Fitting a minibinder to a DUF1320 domain-containing protein

How can a small helical binder suit a site where an exposed loop, hydrophobic helix residues and charged arginines lie side by side? Covering nonpolar surface is generally favorable, but polar groups that lose their water need new partners. That is the problem posed by this target, a DUF1320 domain-containing protein from unclassified Lentisphaerota.

Target sequence: MGNYIDSTLLTERMTESRLDSLCKVSGTAKTALLESVITRAESLIDGYAATRYQTPLPSNDLTEEWALAIAEYELYKRGAGAEVPPKIKQSYDGTIALLKDLSAGILTIPSDPKPEPLNSSGSSITVKSSDALMNDENMHGF

Starting minibinder, 63 residues: DDDLEDMTFEEFLKDMYNLMQMYFDEINAGGLSEETRLEKIIEAIETMILAIKIFLKAKRKKQ

All structures and effects described here come from computation, not from experiment. Each mutant is built on, and compared with, the best design so far, called the reference.

Mutant 1. D15I and Y23D replace Asp15 and Tyr23 in helix 2 of the starting binder, which has no reliable pose from which to read contacts. The mutant is predicted to be less able to bind the target. It cannot be placed reliably either, so the decline is unexplained, and the start remains the reference.

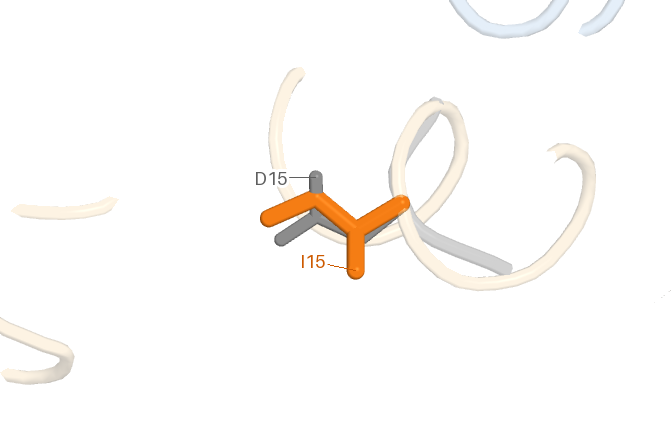
D15I, with the old binder laid onto the new pose, the old side chain gray and the new one orange; target residues, blue in close-ups, are too distant to be drawn here. Each close-up shows one of several predicted models, with close polar atoms joined by dashes; the text goes by what most predictions agree on, which may be fewer bonds.

Mutant 2. M16F and A51P change binder helices 2 and 3, where the contacts of Met16 and Ala51 are likewise unknown. The computed verdict is an impaired binder, and both swaps are dropped. No dependable pose emerges. Proline lacks the backbone hydrogen that a helix needs, a plausible cause, but its effect cannot be separated from that of the phenylalanine.

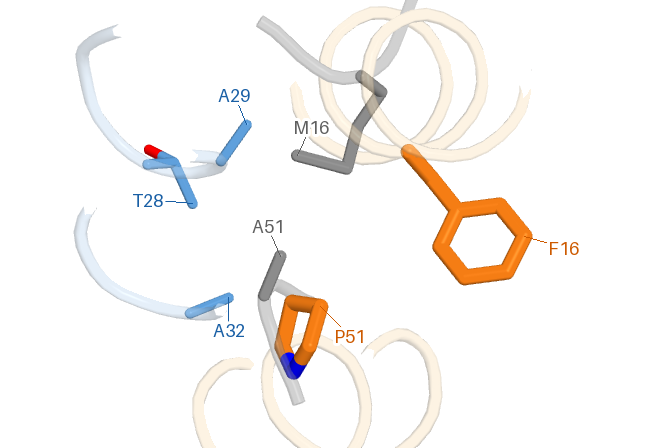
A51P and M16F, with target Thr28, Ala29 and Ala32.

Mutant 3. M22Q puts an amide in place of binder Met22, in helix 2, whose partners are undefined. Predicted affinity is roughly conserved, so the swap is not kept. The binder does now have a credible pose, with Gln22 hydrogen bonding to target Arg78 and the backbone of Cys23 and Lys24. These bonds alone appear insufficient to improve the starting design.

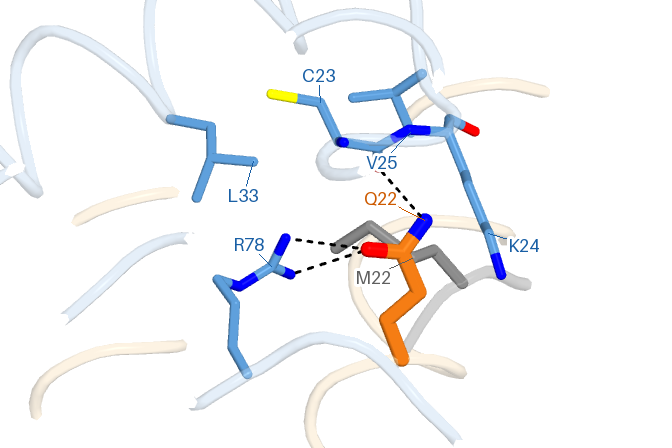
M22Q, with target Cys23, Lys24, Val25, Leu33 and Arg78.

Mutant 4. M7E alters binder Met7, in a loop, and Y23F removes the hydroxyl of binder Tyr23; neither has assignable contacts. Binding is expected to increase greatly, and this mutant becomes the reference. Glu7 lies against target Gly27 and Thr28, hydrogen bonding to the threonine's backbone and side chain, while Phe23 rests on target Arg78. The carboxylate may anchor the start of the target helix, and the ring may suit the arginine's flat face, but neither swap can be credited alone.

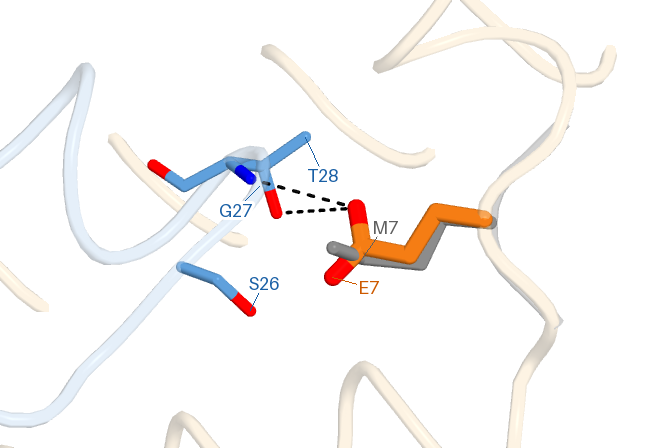
M7E, with target Ser26, Gly27 and Thr28, and the old binder laid onto the new pose.

Mutant 5. I54L reshapes binder Ile54, in helix 3, which touches target Thr28, Thr31 and Ala32. The modelled grip is about as tight as before, and the reference stands. Leu54 keeps the same partners, although binder Phe12 and Phe55 lose touch with target Thr28. Either aliphatic shape seems adequate here.

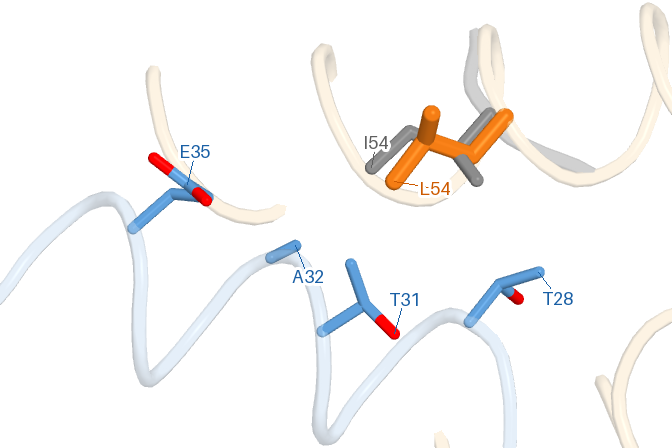
I54L, with target Thr28, Thr31, Ala32 and Glu35.

Mutant 6. L19Q and L50K replace binder Leu19, in helix 2, and Leu50, in helix 3, which cover target Leu33 and Ala32 respectively. The pair is predicted to leave the binder far less able to bind, and is discarded. The pose becomes uncertain again. Polar side chains probably suit this nonpolar patch poorly, though either swap could be responsible.

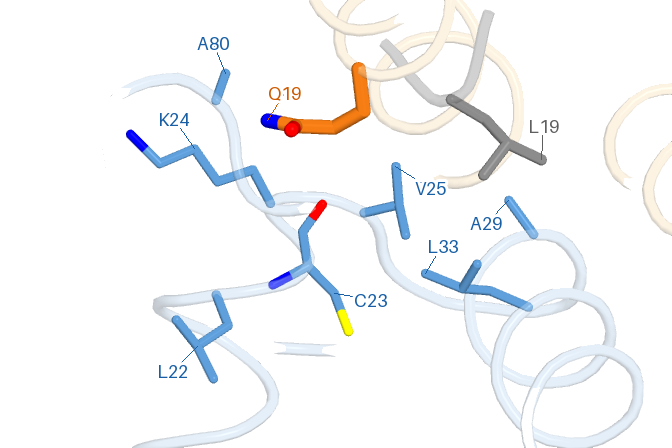
L19Q laid onto the earlier pose, with target residues including Val25, Ala29 and Leu33.

Mutant 7. L19I moves the branch point of binder Leu19, which touches target Leu33. The computed verdict is a weaker binder, so leucine stays. Ile19 meets target Ala29 instead, binder Asp15 shifts its packing from target Ser26 to Ala29, and binder Thr47 picks up Leu33. Since hydrophobicity is preserved, shape seems to matter at this position.

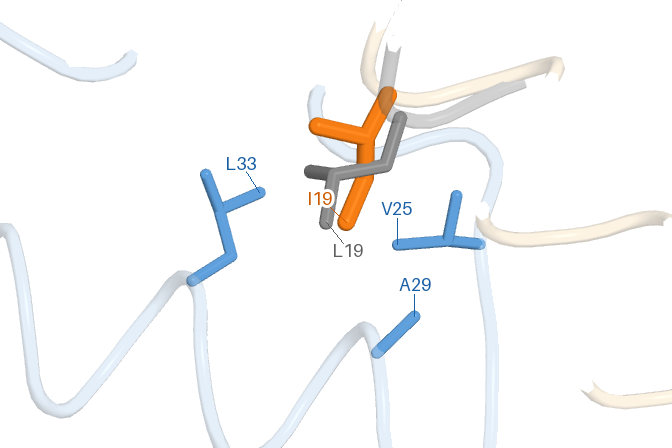
L19I, with target Val25, Ala29 and Leu33.

Mutant 8. D3N and D15N neutralize binder Asp3, in helix 1, which has no lasting target contact, and Asp15, which touches target Val25 and Ser26 and hydrogen bonds to the serine's backbone and hydroxyl. Predicted affinity is about the same, and neither swap is kept. Asn3 stays free, Asn15 retains the Ser26 bonds but leaves Val25, and binder Phe12 loses target Thr28. Hydrogen bonding appears more important than charge at position 15.

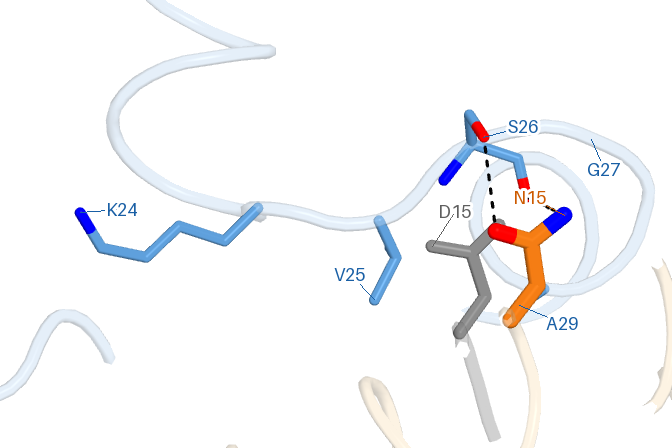
D15N, with target Lys24 through Gly27 and Ala29.

Mutant 9. D15H and F23W enlarge binder Asp15, bonded to target Ser26, and binder Phe23, resting on target Arg78. Binding is expected to decrease, leaving the reference unchanged. His15 keeps the bond to the serine's backbone but not to its hydroxyl. Trp23 reaches target Leu33 as well as Arg78, while binder Glu43 loses its salt bridge to Arg78. Either polar loss might outweigh the added packing.

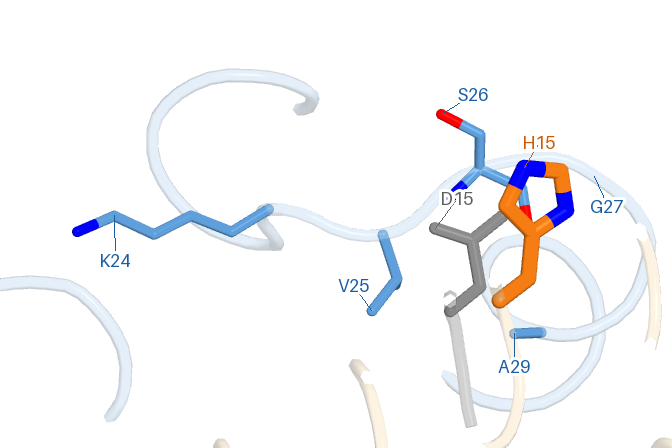
D15H, with target Lys24 through Gly27 and Ala29.

Mutant 10. M22A trims binder Met22, which touches target Cys23, Leu33 and Arg78, and E43Q neutralizes binder Glu43, in helix 3, which forms salt bridges with target Arg40 and Arg78. The modelled grip is essentially unchanged, and the reference stays. Ala22 only grazes Arg78, and Gln43 simply lies against Arg40. Binder Glu26 loses its Arg78 salt bridge, while binder Leu19 and Thr47 gain contact with target Val25 and Leu33 respectively. The lost interactions may be worth little, or the new packing may offset them.

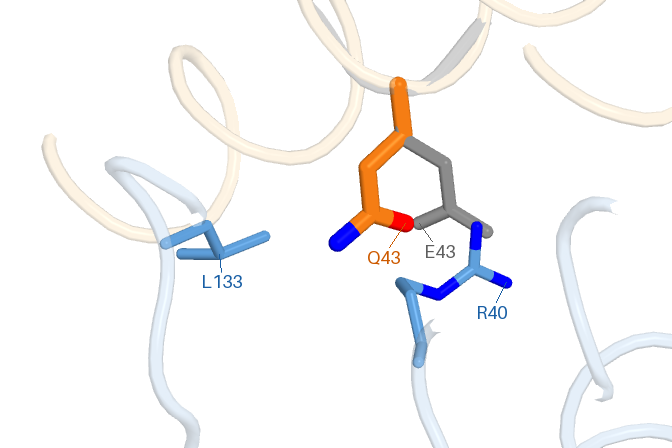
E43Q, with target Arg40 and Leu133, and the old binder laid onto the new pose.

Mutant 11. M22Q returns, now in a binder whose Met22 sits against target Cys23, Leu33 and Arg78. The mutant is predicted to be far better able to bind, and becomes the reference. Gln22 hydrogen bonds to the Cys23 backbone and to Arg78, while binder Glu26 and Glu43 give up their salt bridges to that arginine. The amide probably satisfies polar groups that methionine merely covers. The same swap is neutral in mutant 3, so its value seems to depend on the context supplied by M7E and Y23F.

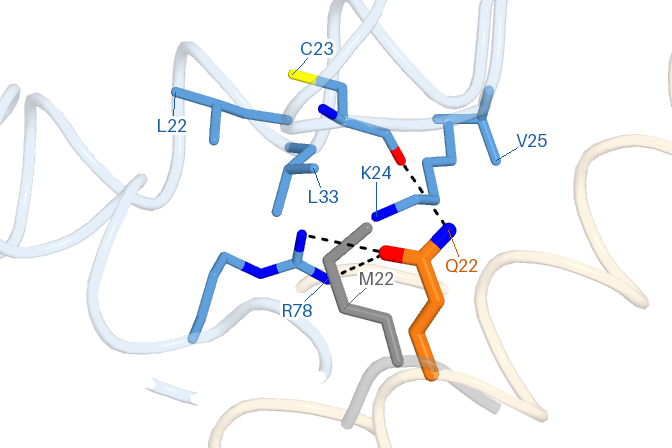
M22Q, with target Leu22 through Val25, Leu33 and Arg78.

Mutant 12. N18L and L19V change neighbors in binder helix 2: Asn18 brushes target Lys24 and Val25, and Leu19 touches target Leu33. The computed verdict is a severely impaired binder, which is set aside. Both new side chains settle on Val25, while binder Asp15 loses its packing and backbone bond with target Ser26, and binder Glu7 leaves target Gly27. Repacking around Val25 may disturb the hold on the loop.

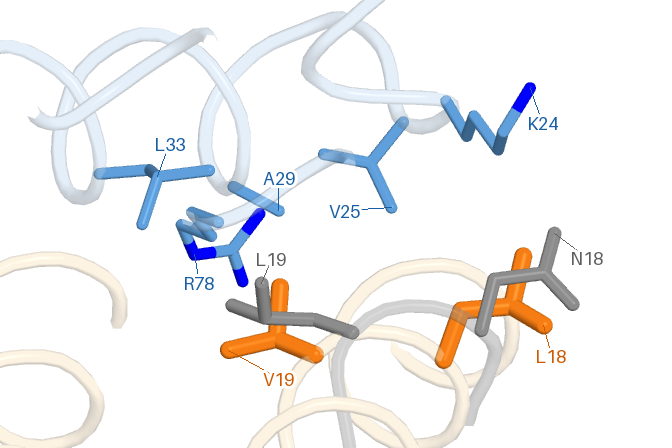
L19V and N18L, with target Lys24, Val25, Ala29, Leu33 and Arg78.

Mutant 13. Q22Y and T47L replace binder Gln22, bonded to target Cys23 and Arg78, and binder Thr47, in helix 3, which touches target Ala32 and hydrogen bonds to Ser36. Predicted affinity is badly compromised, and both swaps are dropped. Tyr22 lies against target Arg78 and Ala80 and bonds to the arginine's backbone, while Leu47 covers target Ala32 and Leu33. Losing the Cys23 bond, the Ser36 bond or both is the likely cost.

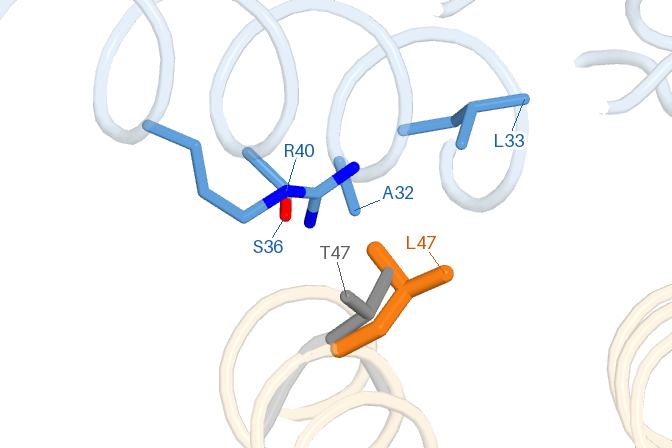
T47L, with target Ala32, Leu33, Ser36 and Arg40.

Mutant 14. D1N changes the binder's first residue, which has no stable partner, and E43F replaces binder Glu43, salt bridged to target Arg40. Binding is expected to increase, and both swaps enter the reference. Asn1 remains free, whereas Phe43 spreads across target Leu33, Ser36, Val37 and Arg40. Binder Asn18 gains a bond to the target Lys24 backbone and packs against Val25, and binder Phe23 takes over from Leu19 on target Leu33. Aromatic coverage of this helix face is a plausible explanation, although E43F is not tested alone.

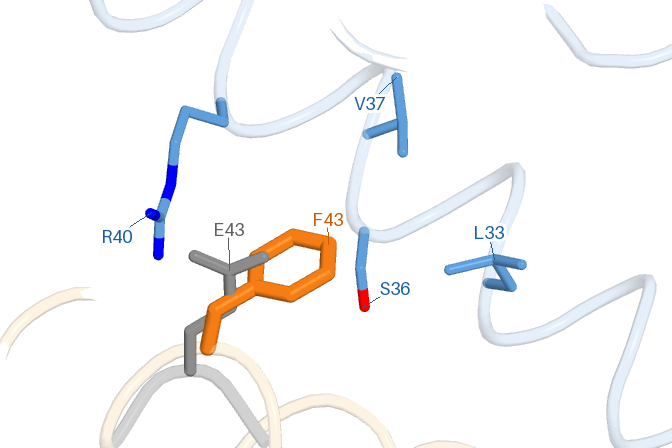
E43F, with target Leu33, Ser36, Val37 and Arg40.

Mutant 15. F23N and F43W exchange binder Phe23, on target Leu33, and binder Phe43, on the patch from Leu33 to Arg40. The modelled grip is looser than before, so both phenylalanines stay. Trp43 keeps the same partners, but Asn23 leaves Leu33 and scarcely reaches target Arg78. Binder Asn18 loses its loop contacts, and binder Glu26 loses the Arg78 salt bridge it has regained in the reference. The contacts point toward position 23, but tryptophan's bulk could also contribute.

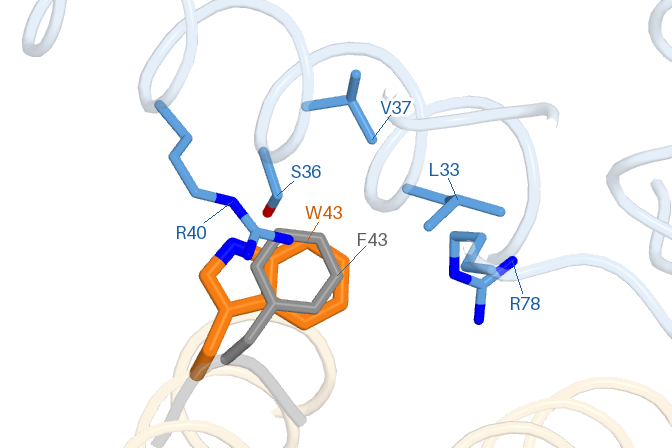
F43W, with target Leu33, Ser36, Val37, Arg40 and Arg78.

Mutant 16. E26D shortens binder Glu26, in helix 2, which pairs with target Arg78, and T47I replaces binder Thr47, bonded to target Ser36. The mutant is predicted to be far less able to bind, and is not kept. Asp26 makes only glancing contact with target Arg78 and Ala80. Ile47 still covers target Ala32, Leu33 and Ser36 but makes no hydrogen bond, and binder Asn18 and Phe23 lose their contacts too. Glutamate's reach, threonine's small polar side chain or both probably matter.

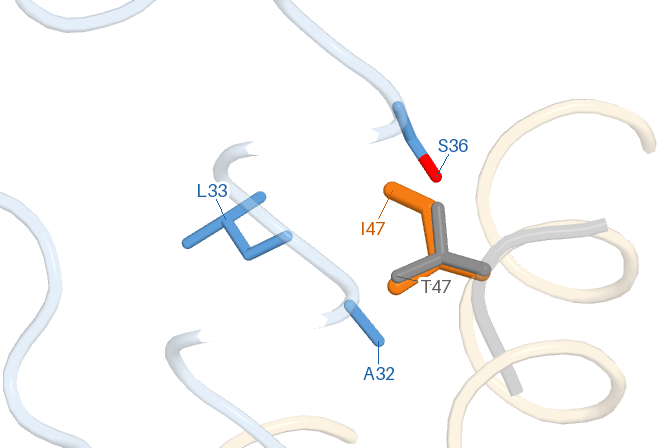
T47I, with target Ala32, Leu33 and Ser36.

Mutant 17. L4R puts a charge in binder helix 1, where Leu4 touches target Gly27 and Thr28. The computed verdict is an equivalent binder, and the reference holds. Arg4 finds no consistent partner, suggesting that the leucine's contacts contribute little.

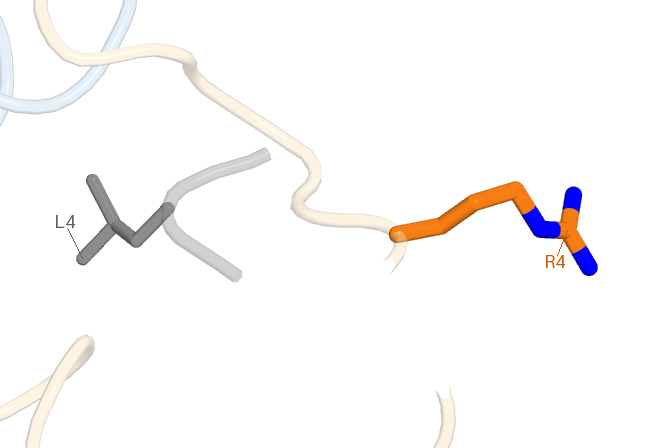
L4R, with the old binder laid onto the new pose and no target residue near enough to draw.

Mutant 18. N1S changes binder Asn1, which has no lasting contact, and I54L revisits binder Ile54, now against target Thr28 and Ala32. Predicted affinity is roughly conserved, and neither swap is adopted. Ser1 stays free and Leu54 adds target Thr31, again suggesting tolerance of either shape.

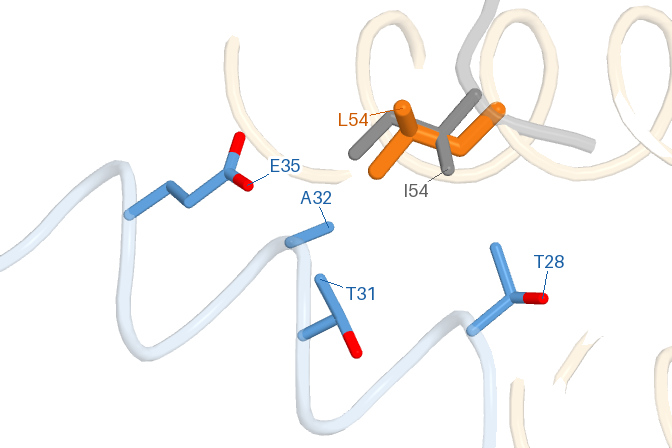
I54L, with target Thr28, Thr31, Ala32 and Glu35.

The best design overall is mutant 14, carrying D1N, M7E, M22Q, Y23F and E43F. Its interface is modelled with confidence, and it is predicted to bind far better than the start.

Final sequence: NDDLEDETFEEFLKDMYNLMQQFFDEINAGGLSEETRLEKIIFAIETMILAIKIFLKAKRKKQ

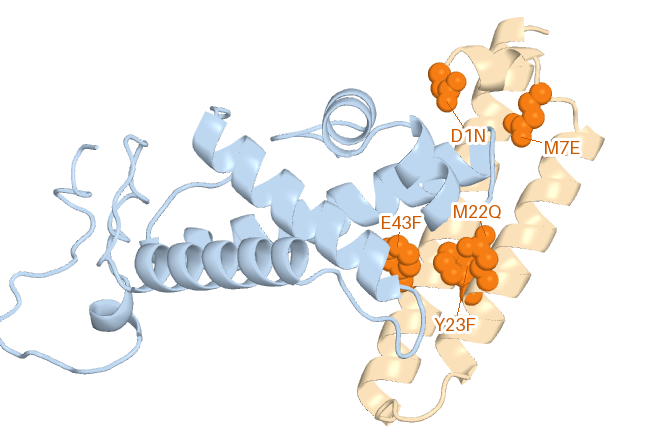
The final complex, with the target pale blue, the binder pale orange and side chains that differ from the start as orange spheres.

Along the target's loop and the start of the following helix, the predictions favor hydrogen bonding side chains: binder Glu7 for target Thr28, Asp15 or Asn15 for target Ser26, Asn18 for the target Lys24 backbone, and Gln22 for target Cys23 and Arg78. Gln22 has the clearest individual support, while binder Glu26 offers an acid long enough to reach the same arginine.

Over the target helix, they favor nonpolar cover from binder Phe23, Phe43, Leu50 and either isoleucine or leucine at 54, with Thr47 supplying a hydroxyl for target Ser36. Binder positions 1, 3 and 4 appear tolerant. The predictions argue against replacing binder Leu19, even with isoleucine, although it ends without a steady target contact. With less certainty, because the swaps come in pairs, they also disfavor histidine at binder position 15, tyrosine at 22, small polar residues at 23, larger aliphatic residues at 47, lysine at 50 and proline within helix 3.